# A minibinder for a putative glycosyl transferase from Salmonella enterica I

The binder covers a surface built around a strand of the target, together with neighbouring loops and a helical patch on either side. Backbone groups, hydrophobic side chains and charged residues all lie within its reach.

Target sequence: MDMNFKKYKTVSFDIFDTLVSRRIYRPRDLFSLMQSTLATEKFFISAYEIGIIDNFPEIRVQAEVSARENRVRRFGGEPEILISEIYDEILKKHPQLSPATVKKIIDLEIQMEKIVLYKNARGSCLFEKAISDGCKVILISDMYLPSAILKELLTSCGYDISNIPVYSSGEERYSKNSGKLFSIVKKNEM

Starting binder, 63 residues: MSRELTDEELEKILEIIDKIDPSEPIKIFEVGPGKVVIAQGPTLIIEFSGKAAQFAEALKKLR

Here is the predicted structure of the unmutated complex.
Amino acid sequence: MDMNFKKYKTVSFDIFDTLVSRRIYRPRDLFSLMQSTLATEKFFISAYEIGIIDNFPEIRVQAEVSARENRVRRFGGEPEILISEIYDEILKKHPQLSPATVKKIIDLEIQMEKIVLYKNARGSCLFEKAISDGCKVILISDMYLPSAILKELLTSCGYDISNIPVYSSGEERYSKNSGKLFSIVKKNEM
Amino acid sequence: MSRELTDEELEKILEIIDKIDPSEPIKIFEVGPGKVVIAQGPTLIIEFSGKAAQFAEALKKLR
């Protein structure tokens, strides 16, 4: 009988590069895939919207930077943001986009993540072993996606996480990098 | 390197987990480039994103 996780009460896992991996070279290459899809959608036919499409990867990357800067400027503390706040920056710079159109673009980003993400086979082995050995398993990510969306992505990759707590830094406004997200998880779950 | 774990890395992780004494102070194990297991009392933290060194120091300060 192996004793791998049995002496531990709690095991936390990172999500990206640990439990799931992407079929693309870099996470930001997702925005180039989105650009290709946006180019074929009829909602973006106008010359103005074609200009957005032509520069979408750069626009999306810069919007994330701006959202983090705005977060710190307005509230102080850590630059932990949500995906909606990234796209709020895009809407501010491109006000001819309707909120309904922006919501469709957000939905596309989440859909594209589901397409490119796959279960990390060896990470899932560790995850299943921790559960089998009786540990409380918690998932913790420094990420701009809400925990509900992270759960959707994990479920799409084949994880059963219905009874697994999932934390995101964007939702909590504190990061693993500062240590504070771990403190929040410990207080809530341990 | 953000590549998937190898079979060798997985076996090393399982061996390390078996050997750790949970009564010991915080311990940090790098099992491959950017692939870290952190033991803090009865808690394991498994992080393969390459950022674990950054927050390991924060964890030591929080105690």
């Amino acid at each position: 009988m192996d004793m791998n996780f049995k002496k531990y009460k709690t095991v936390s896992f990172d999500i990206f590069d640990t439990l799931v991996s992407r079929r693309i070279y870099r996470p930001r290459d997702l925005f180039s895939l989105m650009q290709s899809t946006l180019a074929t959608e009829k909602f973006f036919i106008s010359a103005y919207e074609i200009g957005i499409i032509d520069n979408f990867p750069e626009i999306r990357v810069q919007a994330e930077v701006s959202a983090r800067e705005n977060r710190v400027r307005r509230f102080g503390g850590e630059p932990e943001i949500l995906i909606s706040e990234i796209y709020d920056e895009i809407l501010k710079k491109h006000p001819q986009l309707s909120p309904a159109t922006v919501k469709k673009i957000i939905d596309l980003e989440i859909q594209m993540e589901k397409i490119v993400l796959y279960k990390n086979a060896r990470g899932s082995c560790l995850f299943e072993k921790a559960i089998s050995d009786g540990c409380k398993v918690i998932l913790i990510s420094d990420m701009y996606l809400p925990s509900a969306i992270l759960k959707e992505l994990l479920t799409s990759c084949g994880y059963d996480i219905s009874n697994i707590p999932v934390y995101s830094s964007g939702e909590e406004r504190y990061s693993k990098n500062s240590g504070k997200l771990f403190s929040i998880v410990k207080k809530n779950e341990m | 390197m953000s590549r998937e774990l190898t079979d060798e890395e997985l076996e090393k992780i399982l061996e390390i987990i078996d050997k750790i004494d949970p009564s010991e102070p915080i311990k940090i194990f790098e099992v491959g480039p950017g692939k870290v297991v952190i033991a803090q009392g009865p808690t394991l933290i498994i992080e393969f994103s390459g950022k674990a060194a950054q927050f390991a120091e924060a964890l030591k300060k929080l105690r």

All structures and outcomes here are model predictions, not experimental findings. Each step mutates the current lead, the best design so far, which is initially the starting binder.

## The first helix and its neighbouring loops

Is predicted binding preserved, improved or reduced following I17Q, F55L and R63D? Reduced. In the binder's first helix, Gln17 gives up the packing of Ile17 against target Phe5 and Tyr8. In the second, Leu55 keeps target Phe182 but loses Lys176 and Asn177, while Asp63 drops a marginal contact with target Lys186. Lost hydrophobic packing is a plausible cause.

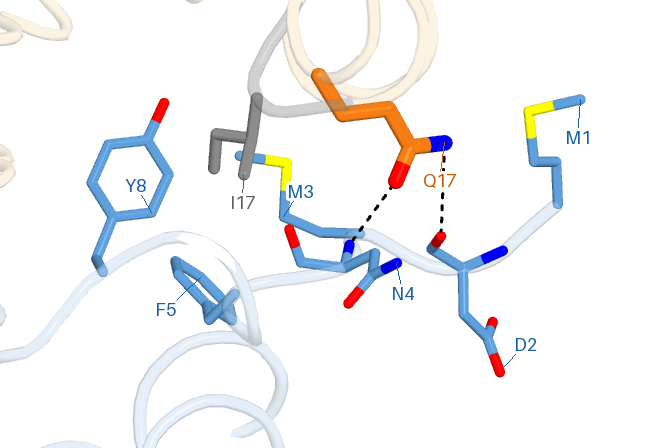
I17Q near target Met3, Asn4, Phe5 and Tyr8, with the old side chain gray, the new one orange and target residues blue. Dashes in these pictures mark polar contacts in a single prediction; a bond that most other predictions lack is treated as absent in the text.

Do E4D, L5F and I20V favour or disfavour binding in the model? They disfavour it. Asp4 trades a hydrogen bond with target Tyr118 for bonds with Ser21 and Asn120. The binder's new Phe5 spreads over target Arg122, Gly123 and Leu126 but loses the backbone hydrogen bond to Arg122, and the shorter Val20 no longer reaches target Tyr8.

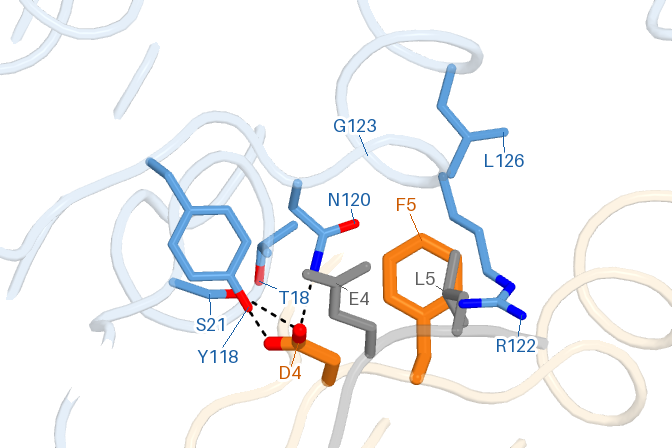
L5F and E4D near target Ser21, Tyr118, Asn120 and Arg122.

Is predicted binding worse or better with D7R, K19R and E47W? Worse. The salt bridges from binder Asp7 to target Arg122 and from binder Glu47 to target Lys176 disappear, Arg19 loses a faint contact with target Lys7, and the binder shifts. Target Arg122 and Lys176 probably prefer acidic partners.

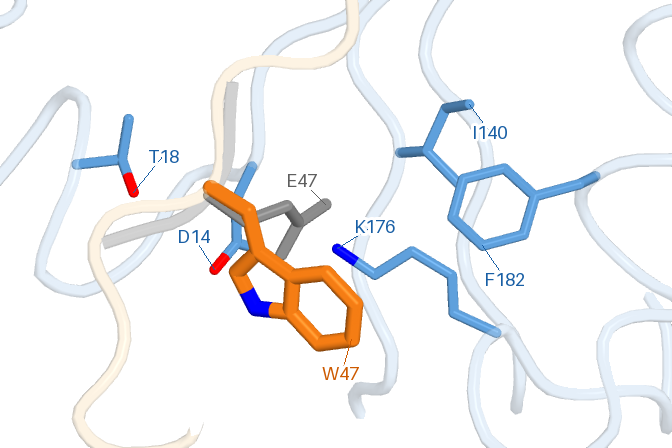
E47W near target Asp14 and Lys176.

## The paired strand and its surroundings

Following P42E, T43N and F48L, is computed binding preserved, improved or reduced? Reduced. Glu42 keeps the backbone pairing with target Lys9 and Thr10, and Asn43 hydrogen-bonds to Thr10 where threonine packed against it. Leu48 loses the phenyl ring's contact with target Leu126, which may leave that hydrophobic spot less covered.

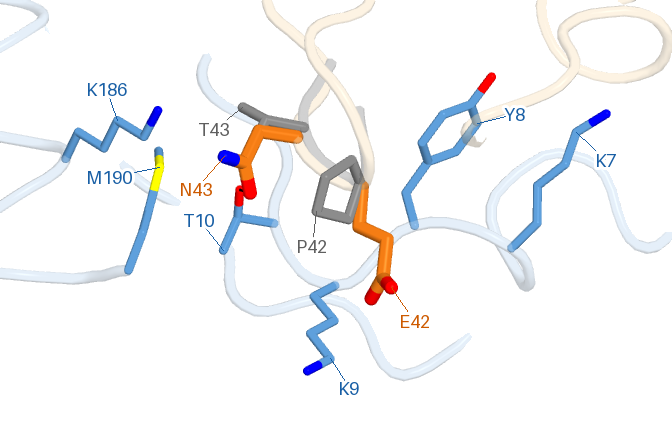
P42E and T43N near target Lys9, Thr10 and Met190.

Are D18S, F48L and Q54R expected to favour or disfavour binding? They disfavour it. Ser18 lacks the hydrogen bonds that aspartate makes to target Asn4, and Leu48 again falls short of target Leu126. Arg54 settles against target Asn177, apparently without making up the difference.

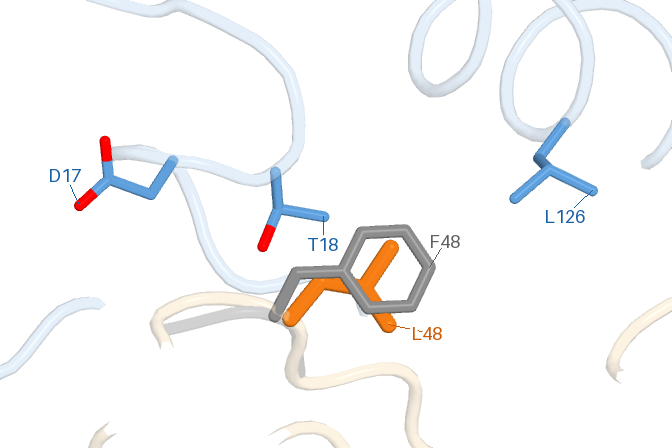
F48L near target Thr18 and Leu126.

Is modelled binding worse or better with T6E, L14S and T43Y? Neither; it is about the same, and the current lead stays. Tyr43 adds packing on target Ser12 and Lys186 and a hydrogen bond to Ser12. Ser14 leaves target Asn4 and Leu126 for Met3, while binder position 6 still only grazes target Arg122. Gains and losses may cancel.

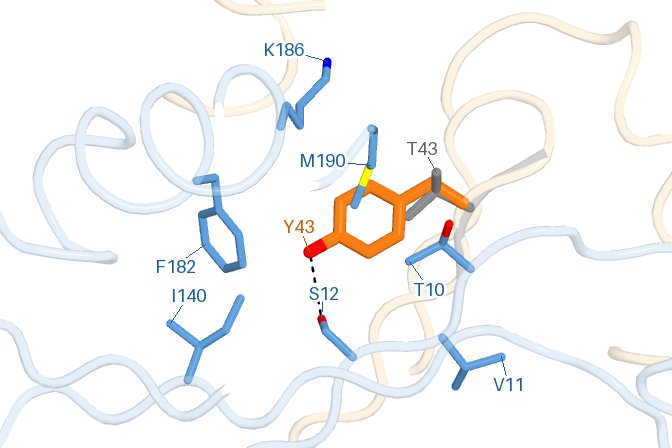
T43Y near target Thr10, Ser12, Lys186 and Met190.

Do K19R, I46V and A58G preserve, improve or reduce predicted binding? They reduce it. Val46 keeps the strand pairing and its contact with target Phe13 but, being a carbon smaller, loses Phe5 and Val11. Gly58 has no methyl group to rest on target Ser178, and binder position 19 remains peripheral. Thinner packing is the likely cost.

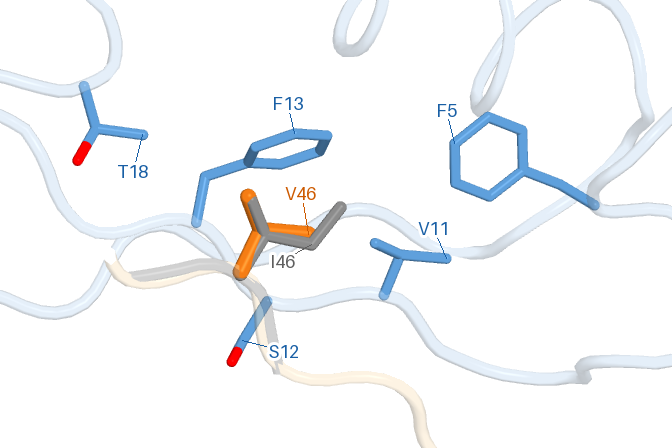
I46V near target Phe5, Val11 and Phe13.

Does the combination of D18F, I46L and F48Y favour or disfavour predicted binding? It strongly disfavours it. No reliable pose emerges, so the new contacts are unknown. In the current lead, Asp18 bonds to target Asn4, Ile46 fits against target Phe5, Val11 and Phe13, and Phe48 covers target Thr18 and Leu126. Altered shape or polarity could upset any of these.

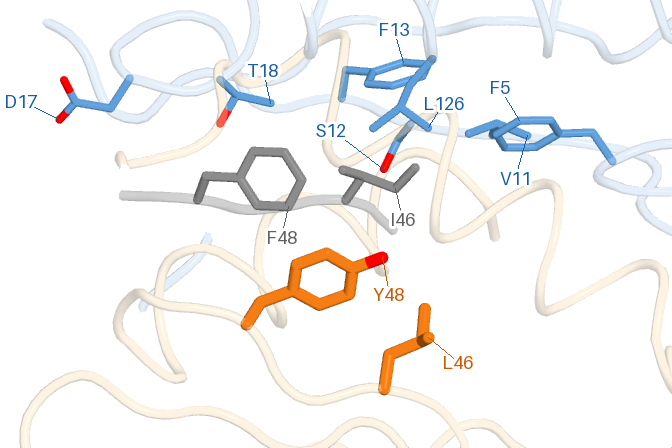
I46L and F48Y laid onto the earlier design's pose, near target Val11, Phe13, Thr18 and Leu126.

Is binding expected to be worse or better with E4Q, E47D and F55D? Worse. Gln4 keeps its hydrogen bond to target Tyr118 but loses its packing, and Asp47 retains the salt bridge to target Lys176. Asp55 replaces an aromatic ring with a negative charge close to target Asp142, so repulsion may contribute.

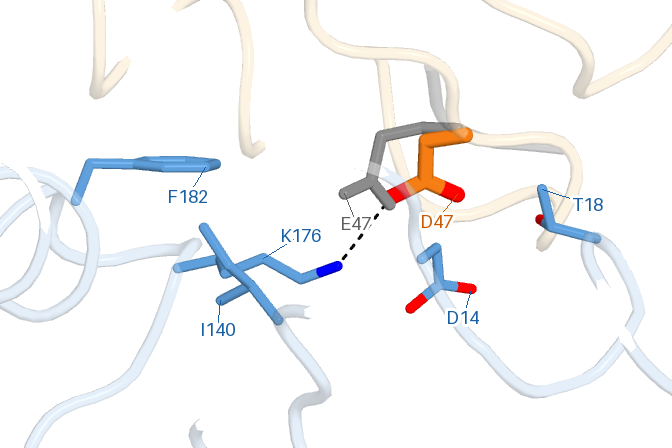
E47D near target Asp14 and Lys176.

Is modelled binding preserved, improved or reduced following L10Y, K19L and L44F? Greatly reduced, and the binder cannot be placed with confidence. In the current lead, Leu44 nestles among target Phe5, Tyr8 and Val11, Leu10 lies on target Arg122 and Leu126, and Lys19 hardly reaches the target. Aromatic rings may be too bulky at one or both leucine sites.

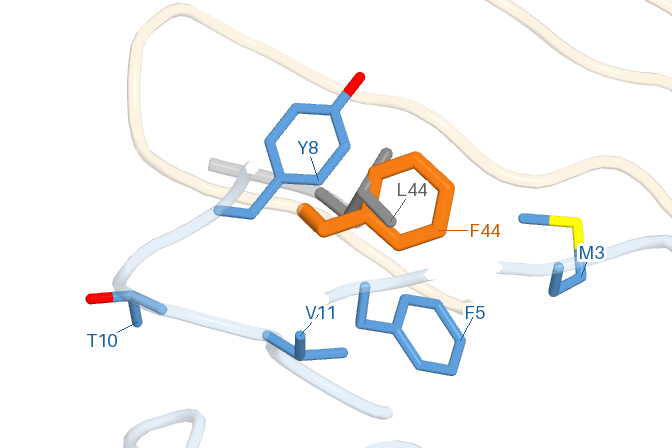
L44F near target Phe5, Tyr8 and Val11.

## The helix faces and the strand between them

Do L14F, P42E and E47D favour or disfavour computed binding? They favour it, and this variant becomes the current lead. Phe14 keeps leucine's contacts with target Asn4 and Leu126 and extends to Phe5 and Lys129. Glu42 forms a salt bridge with target Lys9, while Asp47 holds the one with target Lys176. P42E and E47D each appear in an earlier losing step, but with different partners, so no single mutation can take the credit.

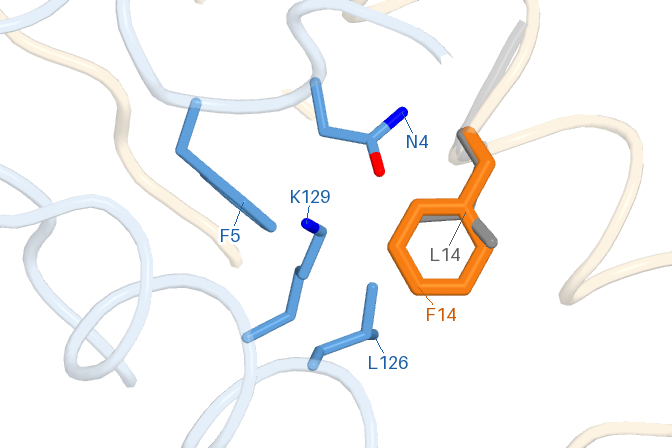
L14F near target Asn4, Phe5, Leu126 and Lys129.

Is predicted binding worse or better with F14Q, D18Y and I46V? Much worse. Gln14 keeps none of the ring's contacts, and Val46 again loses target Phe5 and Val11. Tyr18 gives up a backbone hydrogen bond to target Lys7 and lies against Phe182 instead. Stripping hydrophobic contact from both helix and strand probably contributes.

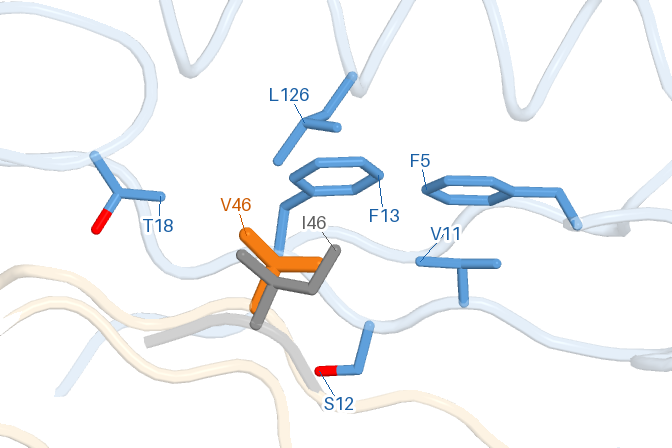
I46V near target Phe5, Val11, Phe13 and Leu126.

Following I20Y, G41L and D47S, is expected binding preserved, improved or reduced? Sharply reduced. Tyr20 gains packing on target Tyr8, which binder position 41 still only brushes. Ser47 hydrogen-bonds to target Asp14, removing a close pair of like charges, but forfeits the salt bridge to Lys176. That bridge may matter more, though the contacts do not fully explain so large a drop.

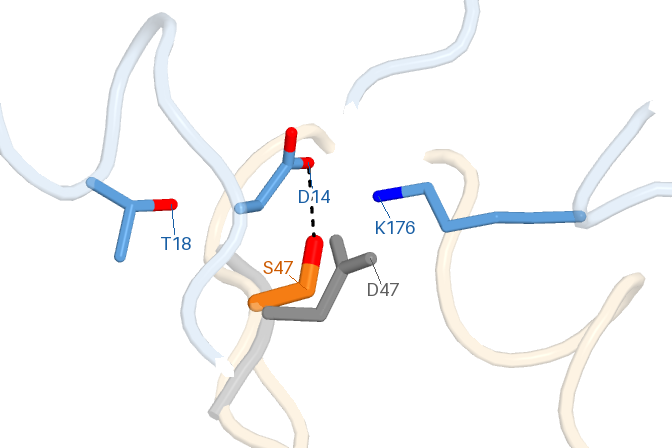
D47S near target Asp14, Thr18 and Lys176.

Do E4Y, L10V and L44W favour or disfavour binding in the model? They strongly disfavour it, leaving no trustworthy pose. The mutations replace Glu4, which bonds to target Tyr118, shorten Leu10 beside target Arg122, and enlarge Leu44. As with phenylalanine there, crowding against target Phe5, Tyr8 and Val11 is a reasonable guess.

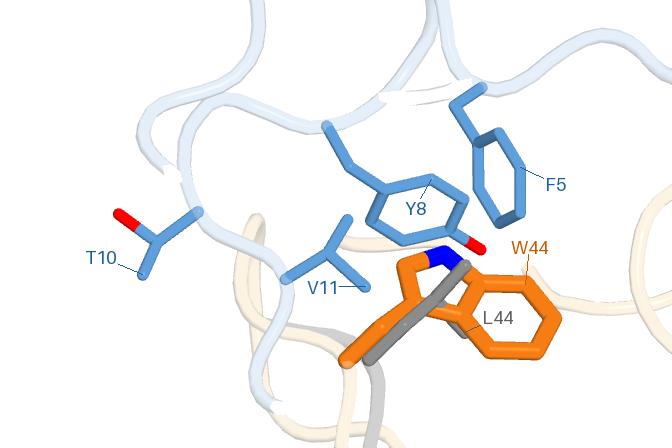
L44W near target Phe5, Tyr8 and Val11.

Is computed binding worse or better with L10Y, G41A and L59N? Far worse. Tyr10 keeps target Arg122 and Leu126 and adds Met3, but binder Phe14 loses target Leu126 and Lys129. Ala41 changes little, while polar Asn59 abandons leucine's contact with target Phe182. Disturbed packing along either helix could be responsible.

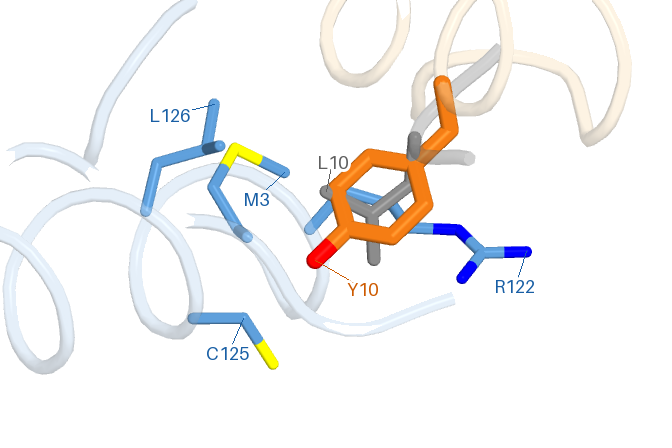
L10Y near target Met3, Arg122 and Leu126.

Do I13V, I17V and K19R preserve, improve or reduce predicted binding? They improve it greatly, and all three pass into the current lead. Val13 withdraws from target Leu126, Val17 loses target Phe5 but keeps Tyr8 and gains a backbone hydrogen bond to it, and Arg19 stays marginal. Elsewhere, binder Glu4 forms a salt bridge with target Arg122, and binder Asp7 and Leu10 meet target Met1. The smaller side chains may let the helix seat differently.

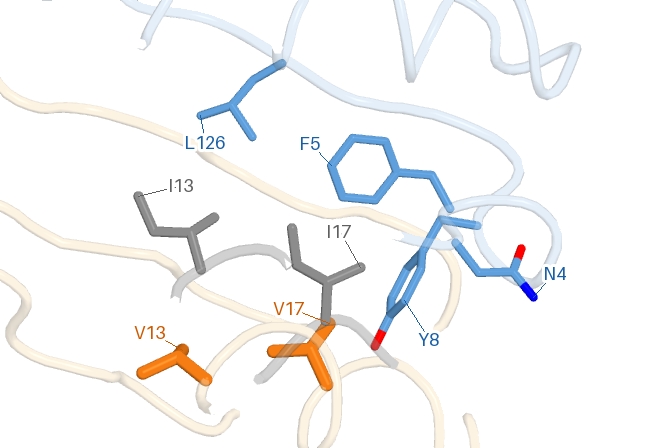
I17V and I13V near target Phe5, Tyr8 and Leu126.

Are D7E, L44K and I45T predicted to favour or disfavour binding? They strongly disfavour it, and the model finds no dependable placement. In the current lead, Asp7 forms a salt bridge with target Arg122, Leu44 sits among target Phe5, Tyr8 and Val11, and Ile45 rests on target Phe182. Glu7 keeps the negative charge, but charged Lys44 and the smaller, polar Thr45 probably suit their hydrophobic surroundings poorly.

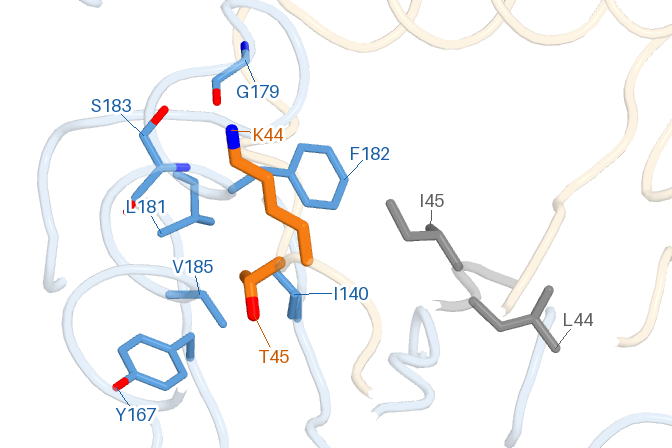
L44K and I45T laid onto the earlier design's pose, with target Ile140, Gly179, Phe182 and Val185.

Is modelled binding worse or better with V17I, E42P and I45S? Much worse. The first two restore starting residues: Ile17 regains target Asn4 and Phe5, and Pro42 keeps the backbone pairing with target Lys9 and Thr10. Ser45 hydrogen-bonds to target Ser12 but no longer covers Phe182, and binder Asp7 and Leu10 lose target Met1. The missing hydrophobic contact on the strand, a reseated helix, or both may account for the drop.

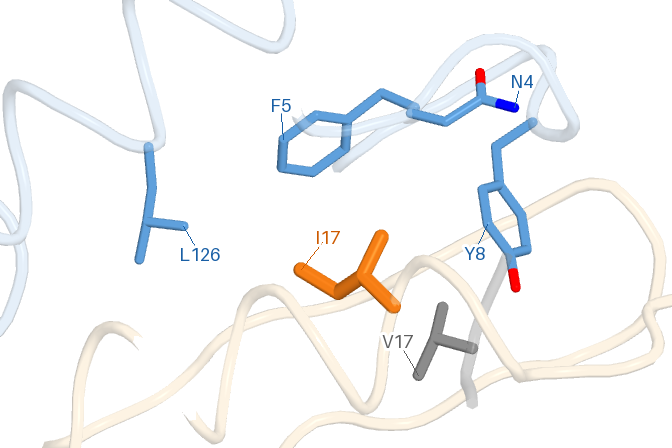
V17I near target Asn4, Phe5 and Tyr8.

## The whole interface

The best design carries I13V, L14F, I17V, K19R, P42E and E47D. It is predicted to bind far better than the starting binder, and its interface is modelled with confidence.

Final binder: MSRELTDEELEKVFEIVDRIDPSEPIKIFEVGPGKVVIAQGETLIIDFSGKAAQFAEALKKLR

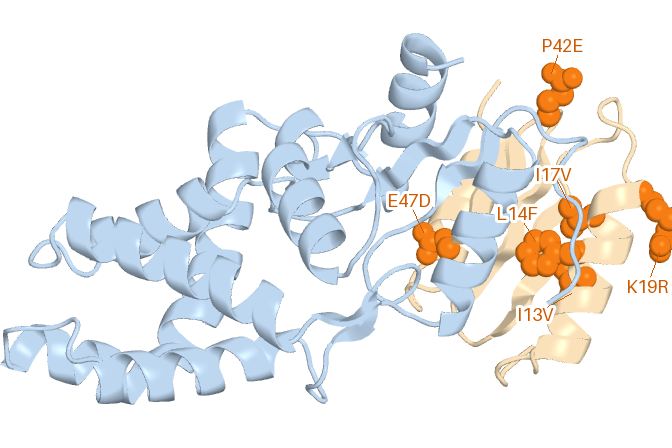
The final complex, with the target pale blue, the binder pale orange and the side chains that differ from the start as orange spheres.

The predictions favour a binder whose positions 42, 44 and 46 pair through the backbone with the target between Lys9 and Asp14, backed by well-fitted hydrophobic side chains. Binder Leu44 meets target Phe5, Tyr8 and Val11, binder Ile46 meets target Phe13, and binder Phe48 reaches target Leu126. Binder Ile45, Phe55 and Leu59 together cover target Phe182.

On the binder's first helix, they favour Leu10 and an aromatic Phe14 alongside valines at 13 and 17, although the changes there arrive in groups and are never tested alone. Acidic side chains suit binder positions 4 and 7, facing target Arg122, and position 47, facing target Lys176.

The computed outcomes argue against bulky or charged residues at binder position 44, polar ones at 45, 55 or 59, smaller ones at 46 or 48, and loss of the negative charge at 7 or 47.